Biochemist: Which surface of the bacterial cell division protein ZapB does this 87-residue minibinder cover?
The target: MTQRDSRVRIINASERMRVFLRILLEYMNRGKCFMSVLDDLDQFQVLEDKIDGLIRLVADLKTEKESLEEKTHILEERLANTTEQMEGLKAARERAKQRVIGLLEKIDRLEN
The starting binder: SNEELKKMTKAELKALIRQQMKDLDEASDRNDRDMKAAQAEARAAGKSDEEVLEIGEAAVAGQAEIIKSAIPPFLAALRVLLDKVLS

Structure prediction before any mutation:
């Protein structure tokens, strides 16, 4: 073997190592880029799930609000009816009392 | 009883009718106080507005019953009084 052959082998080995390291580095960089995209997609999926959950919660709260508004309206009508009935009964009682008092006064005048 | 009413004088019958009206007023006032006390207790216990309203509805029924229960003895006393006055 000549000295020249040994130098050519050494130079070629160095170049092959450099090429291999460059390929490996590009592979690692592409792999990191690919893993970053997958991680971003996972975060978008988590966000979509949270948004879907919020949409359901808003729909449920809207339904509950409408139900409570209806129940409130019904209770207001019942309260108004109850109040009117109570006032009507008390007014009728008072009118009947005044008529009785008037009758007793007429009877008193008749006996005098 | 109707027979006991007939034994009463006109003055006694007028006094009875006046006492019946006073008793009716006091029963009505007691029904109102009982309603207010029950509603206050229900609110303090954390009961719903509907439960408090139901107590009010029961008090309306109580007022109607108080009035209805007062009518027969009042009419009986008044009829006897009028019979004595007109005879």
């Amino acid at each position: 073997m000549t000295q020249r052959d040994s130098r050519v082998r050494i130079i070629n080995a160095s170049e092959r190592m450099r090429v291999f390291l460059r390929i490996l580095l590009e592979y690692m960089n592409r792999g990191k880029c690919f893993m970053s995209v997958l991680d971003d997609l996972d975060q978008f999926q988590v966000l979509e799930d949270k948004i879907d959950g919020l949409i359901r919660l808003v729909a449920d709260l809207k339904t509950e609000k409408e139900s409570l508004e209806e129940k409130t309206h019904i209770l207001e009508e019942r309260l108004a009816n109850t109040t009117e009935q109570m006032e009507g009964l008390k007014a009728a009682r008072e009118r009947a009392k005044q008529r009785v008092i008037g009758l007793l006064e007429k009877i008193d005048r008749l006996e005098n | 009883s109707n027979e006991e009413l007939k034994k009463m004088t006109k003055a006694e019958l007028k006094a009875l009718i006046r006492q019946q009206m006073k008793d009716l007023d006091e029963a009505s006032d007691r029904n109102d106080r009982d309603m207010k006390a029950a509603q206050a207790e229900a609110r303090a216990a954390g009961k719903s507005d509907e439960e408090v309203l139901e107590i009010g509805e029961a008090a309306v029924a109580g007022q109607a019953e108080i009035i209805k229960s007062a009518i027969p003895p009042f009419l009986a006393a008044l009829r006897v009084l009028l019979d004595k006055v007109l005879s």

Structural biologist: A helical stretch from target L75 to E111, mixing hydrophobic and charged side chains, which the binder's second and third helices lie along. Every structure and outcome here is a model's prediction, not a laboratory measurement.

Biochemist: Do I17L, D25L and L53A make this a better binder?

Structural biologist: No, a far worse one is predicted, with no reliable docking. I17 originally packs on target L104, D25 pairs with target R93 and K97, and L53 touches target L75, R78 and L79. Losing charge and hydrophobic bulk could both hurt.

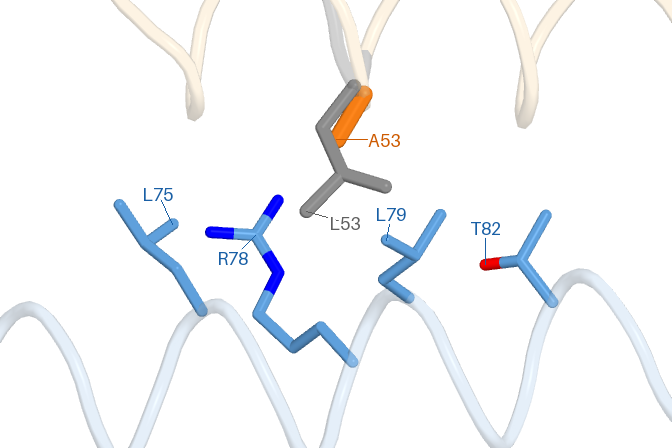
L53A, laid onto the earlier pose, by target L75, R78, L79 and T82, with the old side chain gray, the new orange and target residues blue. These views use one predicted model apiece and draw its polar contacts as dashes; the description keeps to bonds found in a majority of the models.

Biochemist: Do S28P and L53Y improve recognition of the target?

Structural biologist: No, predicted recognition worsens sharply, and the pose becomes uncertain. Proline removes the hydroxyl that hydrogen-bonds to target R93 and may distort the second helix; tyrosine may fit poorly in leucine's place.

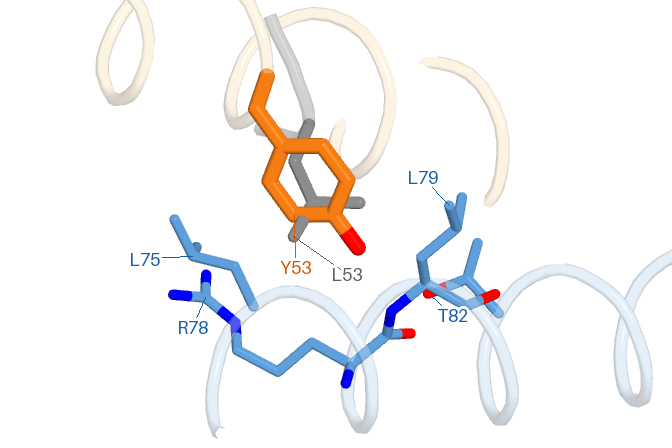
L53Y beside target L75, R78, L79 and T82.

Biochemist: Is the binder worse after L24F and A59L than the running best?

Structural biologist: Yes, it is expected to bind much worse. L24 rests against target R93, and A59 grazes target M86. Larger side chains might crowd the interface, but no dependable pose confirms that.

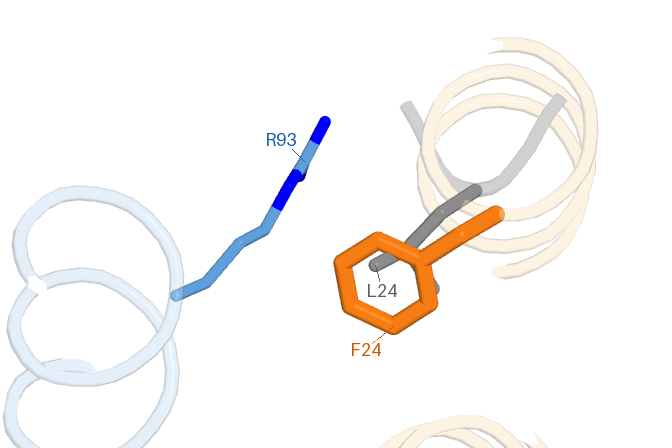
L24F beside target R93.

Biochemist: Would the L53Y, A59T variant bind weaker or stronger?

Structural biologist: Much weaker, the model suggests, again without settling on a placement. Both designs containing L53Y suffer, which casts suspicion on it, though β-branched threonine at 59 also suits a helix less than alanine does.

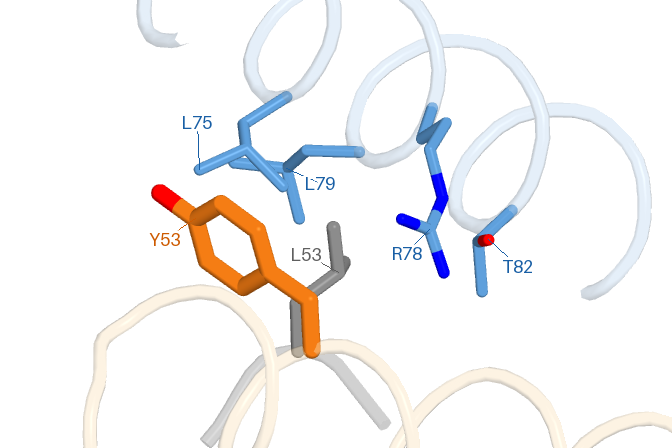
L53Y with target L75, R78, L79 and T82.

Biochemist: Do E50A, Q63M and V85D make a better binder?

Structural biologist: No, it is predicted to be about the same, so the start remains the running best. A50 gives up the salt bridge to target R78, while M63 keeps glutamine's packing on target M86 and L89. D85 leaves target I107 and meets the like charge of target E111. Either these changes matter little or they offset one another.

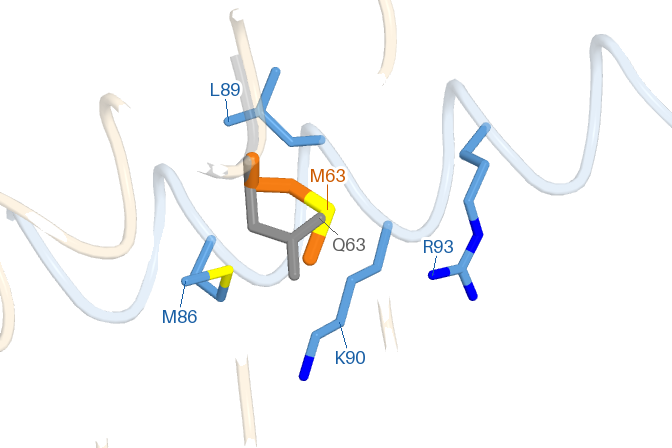
Q63M near target M86, L89, K90 and R93.

Biochemist: Do D25N and D32Y improve recognition?

Structural biologist: No, computed recognition falls steeply, leaving no trustworthy pose. These aspartates form salt bridges along the target's basic patch of K90, R93 and K97, so neutralizing both probably removes an important attraction.

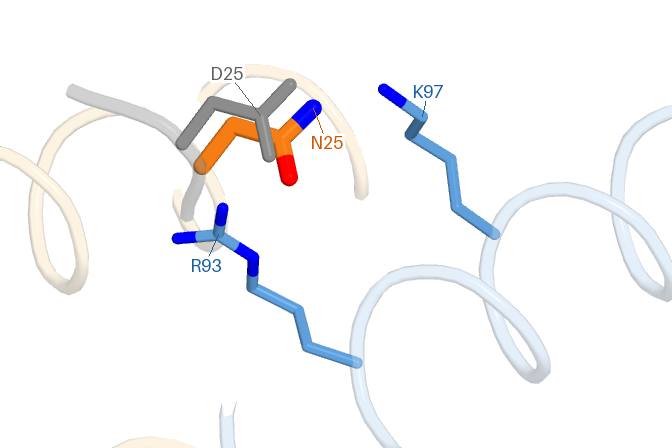
D25N near target R93 and K97.

Biochemist: Is the binder worse after K14N and L78A?

Structural biologist: Yes, it is predicted to bind worse. K14 pairs with target D108 and E111, whereas asparagine manages only a hydrogen bond to D108. Binder L78 brushes target L103, and alanine falls out of contact. Weaker charge pairing is a plausible cause, as is lost packing.

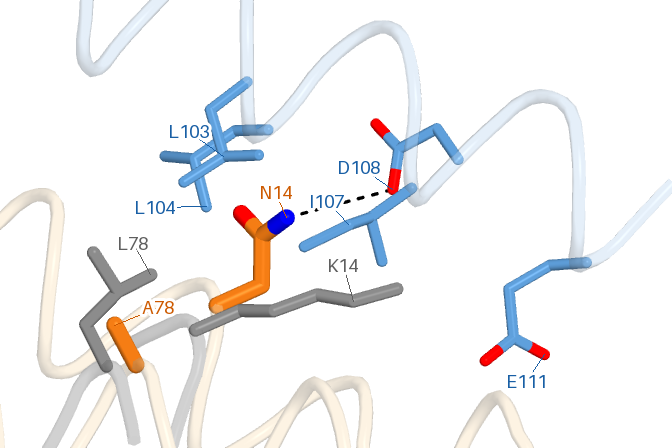
K14N and L78A with target L103, L104, I107, D108 and E111.

Biochemist: Would the S28M, E57D variant bind weaker or stronger?

Structural biologist: Far weaker in the prediction, with no convincing docking. Methionine cannot reproduce serine's hydroxyl bond to target R93. E57 pairs with target R78 and packs on target T82; aspartate keeps the charge but may lack the reach.

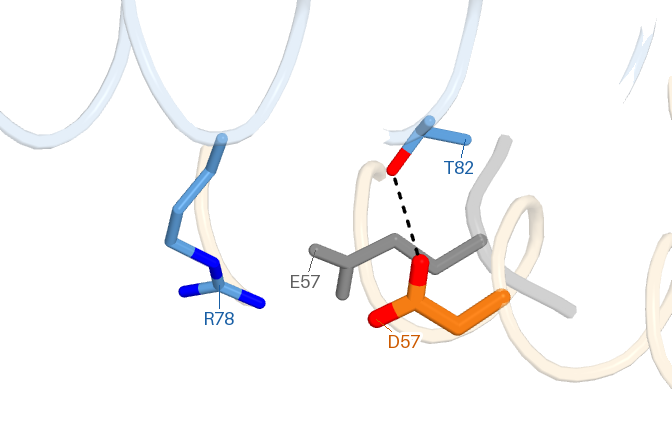
E57D near target R78 and T82.

Biochemist: Do G56Y and Q63L make a better binder?

Structural biologist: Yes, the prediction improves, and this becomes the running best. Glycine hardly reaches target T82, but tyrosine spreads across target L79, T82, T83 and M86. L63 keeps target L89 and trades M86 for K90. Covering that surface with a ring probably outweighs losing binder D25's bridge to target R93, though neither mutation appears alone.

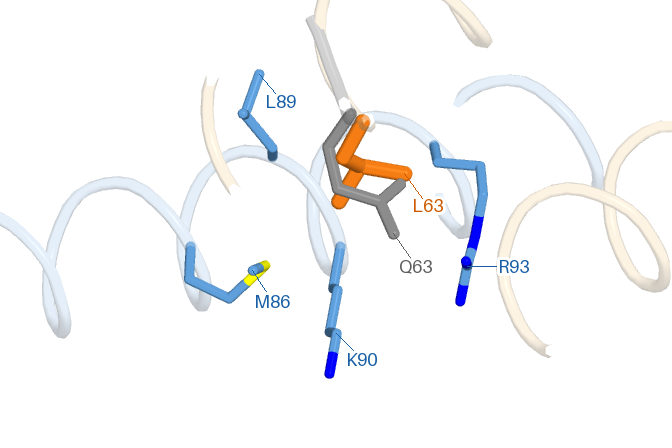
Q63L among target M86, L89, K90 and R93.

Biochemist: Do D25E, Y56T and V60I improve recognition?

Structural biologist: No, modelled recognition worsens greatly. E25 retains the bridge to target K97 but loses its packing there, and I60 adds target Q85 to valine's contacts. T56 merely grazes target T82, so losing the tyrosine's broad coverage seems the likeliest cause.

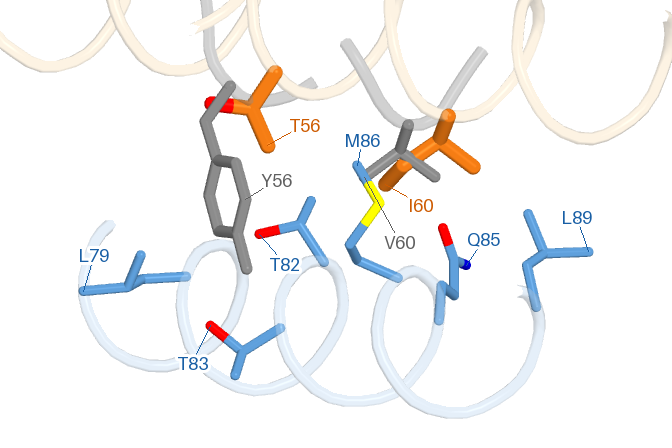
V60I and Y56T with target L79, T82, T83, Q85, M86 and L89.

Biochemist: Is the binder worse after L16I, R18S and K36I?

Structural biologist: No, it is expected to bind better, and all three carry forward into the running best. None of the new side chains steadily touches the target, and S18 gives up arginine's packing on target L104. Elsewhere, binder L24 gains target K97, while binder F74 and L78 gain target V100. The helices may settle more closely, but the contacts don't reveal why.

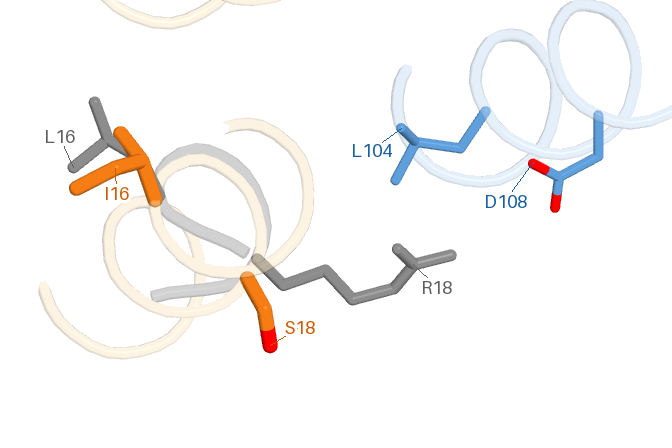
R18S and L16I with target L104 and D108.

Biochemist: Would the L24V, E50G, E57W variant bind weaker or stronger?

Structural biologist: Much weaker, by prediction. V24 keeps target R93 but loses K97. Both glutamate bridges to target R78 vanish, and W57 packs on target T82 and Q85 instead. The design containing E50A tolerates losing one bridge; losing both may be too much.

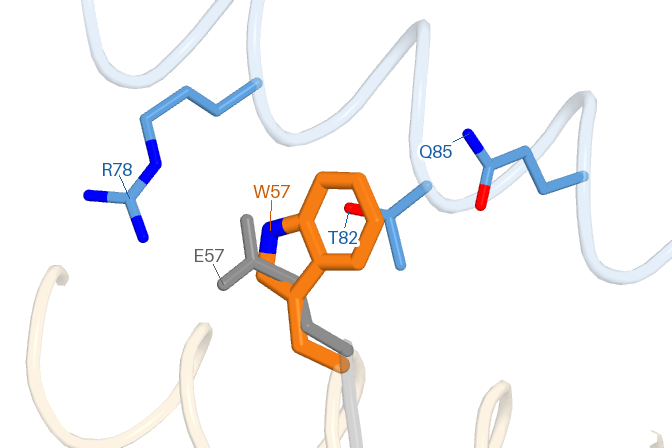
E57W near target R78, T82 and Q85.

Biochemist: Do S28T, L63A and V85N make a better binder?

Structural biologist: No, the model makes it far worse. T28 preserves the hydrogen bond to target R93, but A63 lets go of target L89, and N85 only skims target I107, L110 and E111, where valine packs. Since the design containing V85D holds level, I suspect position 63 more.

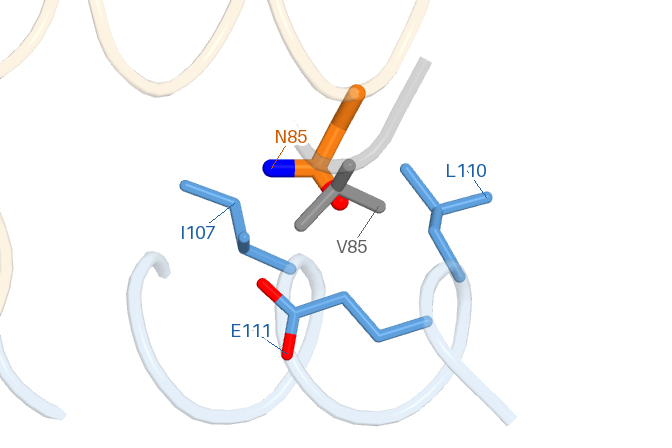
V85N beside target I107, L110 and E111.

Biochemist: Do S28V, E50M and V60F improve recognition?

Structural biologist: No, predicted recognition drops heavily, and the docking is unresolved. The mutations remove the hydroxyl facing target R93 and a charge facing target R78, and put a ring where valine meets target M86. Any of these could contribute.

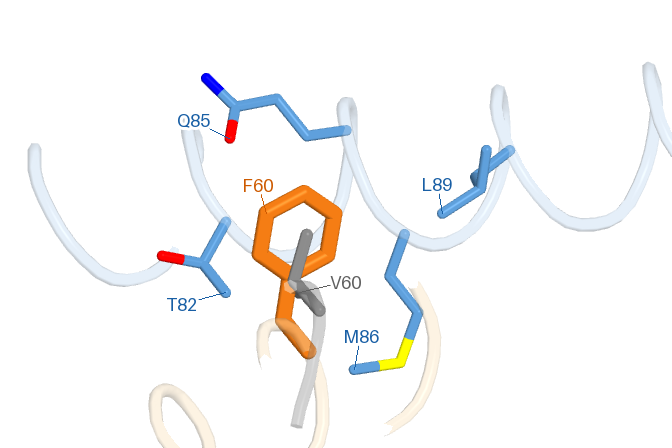
V60F near target T82, Q85, M86 and L89.

Biochemist: Is the binder worse after L53K, Y56I and L78F?

Structural biologist: Yes, far worse binding is predicted, without a credible pose. Lysine could repel target R78, and isoleucine probably covers less than tyrosine. Phenylalanine may crowd the site where binder L78 now packs on target V100, L103 and L104.

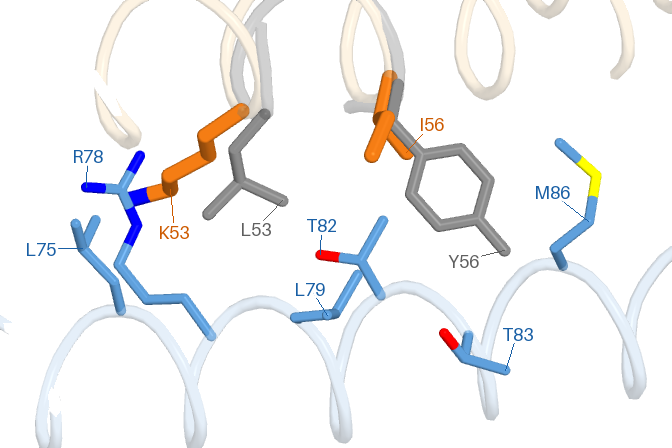
L53K and Y56I, laid onto the earlier pose, with target L75, R78, L79, T82, T83 and M86.

Biochemist: Would the M8K, R30K variant bind weaker or stronger?

Structural biologist: Probably neither; the predictions are roughly equal, so the running best stands. Position 8 lies in a loop and position 30 in the second helix, and neither holds a steady target contact before or after.

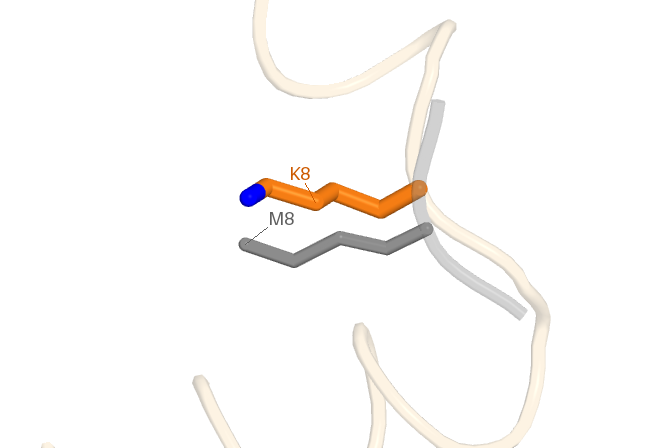
M8K, with no target residue close enough to draw.

Biochemist: Which design is best overall?

Structural biologist: The one carrying L16I, R18S, K36I, G56Y and Q63L. It is predicted to bind far better than the start, with a confidently modelled interface.
Its sequence: SNEELKKMTKAELKAIISQQMKDLDEASDRNDRDMIAAQAEARAAGKSDEEVLEIYEAAVAGLAEIIKSAIPPFLAALRVLLDKVLS

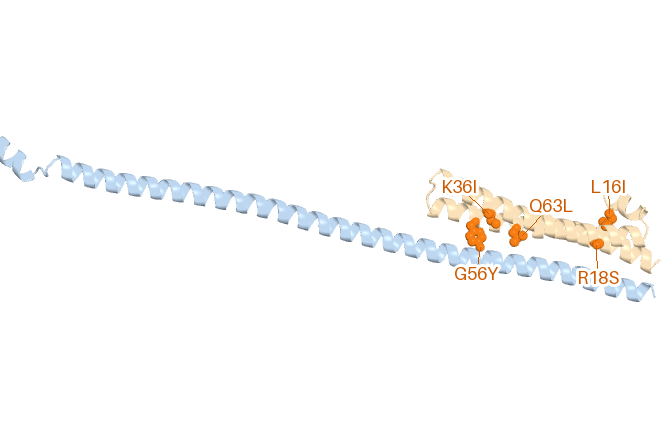
The whole final complex, with the target pale blue, the binder pale orange and side chains that differ from the start as orange spheres.

Biochemist: So what does this target want from a binder?

Structural biologist: The predictions favor broad hydrophobic coverage supported by matched charges. Binder L53, Y56, V60 and L63 cover target L79 through L89, with an aromatic ring at 56 and a sizeable side chain at 63. Binder I17, M21, F74, L78, L81, L82 and V85 supply nonpolar packing from target V100 to L110.

They also favor acids at binder 25 and 32 for target K97 and K90, glutamate at 57 and perhaps 50 for target R78, and lysines at 10 and 14 for the acidic end around target E111. Binder L24 and S28 hold target R93 through packing and a hydrogen bond.

Avoid shrinking 56 or 63, stripping those paired charges, or replacing L24, S28 or L53. Because the mutations come in groups, these preferences are inferences rather than isolated effects.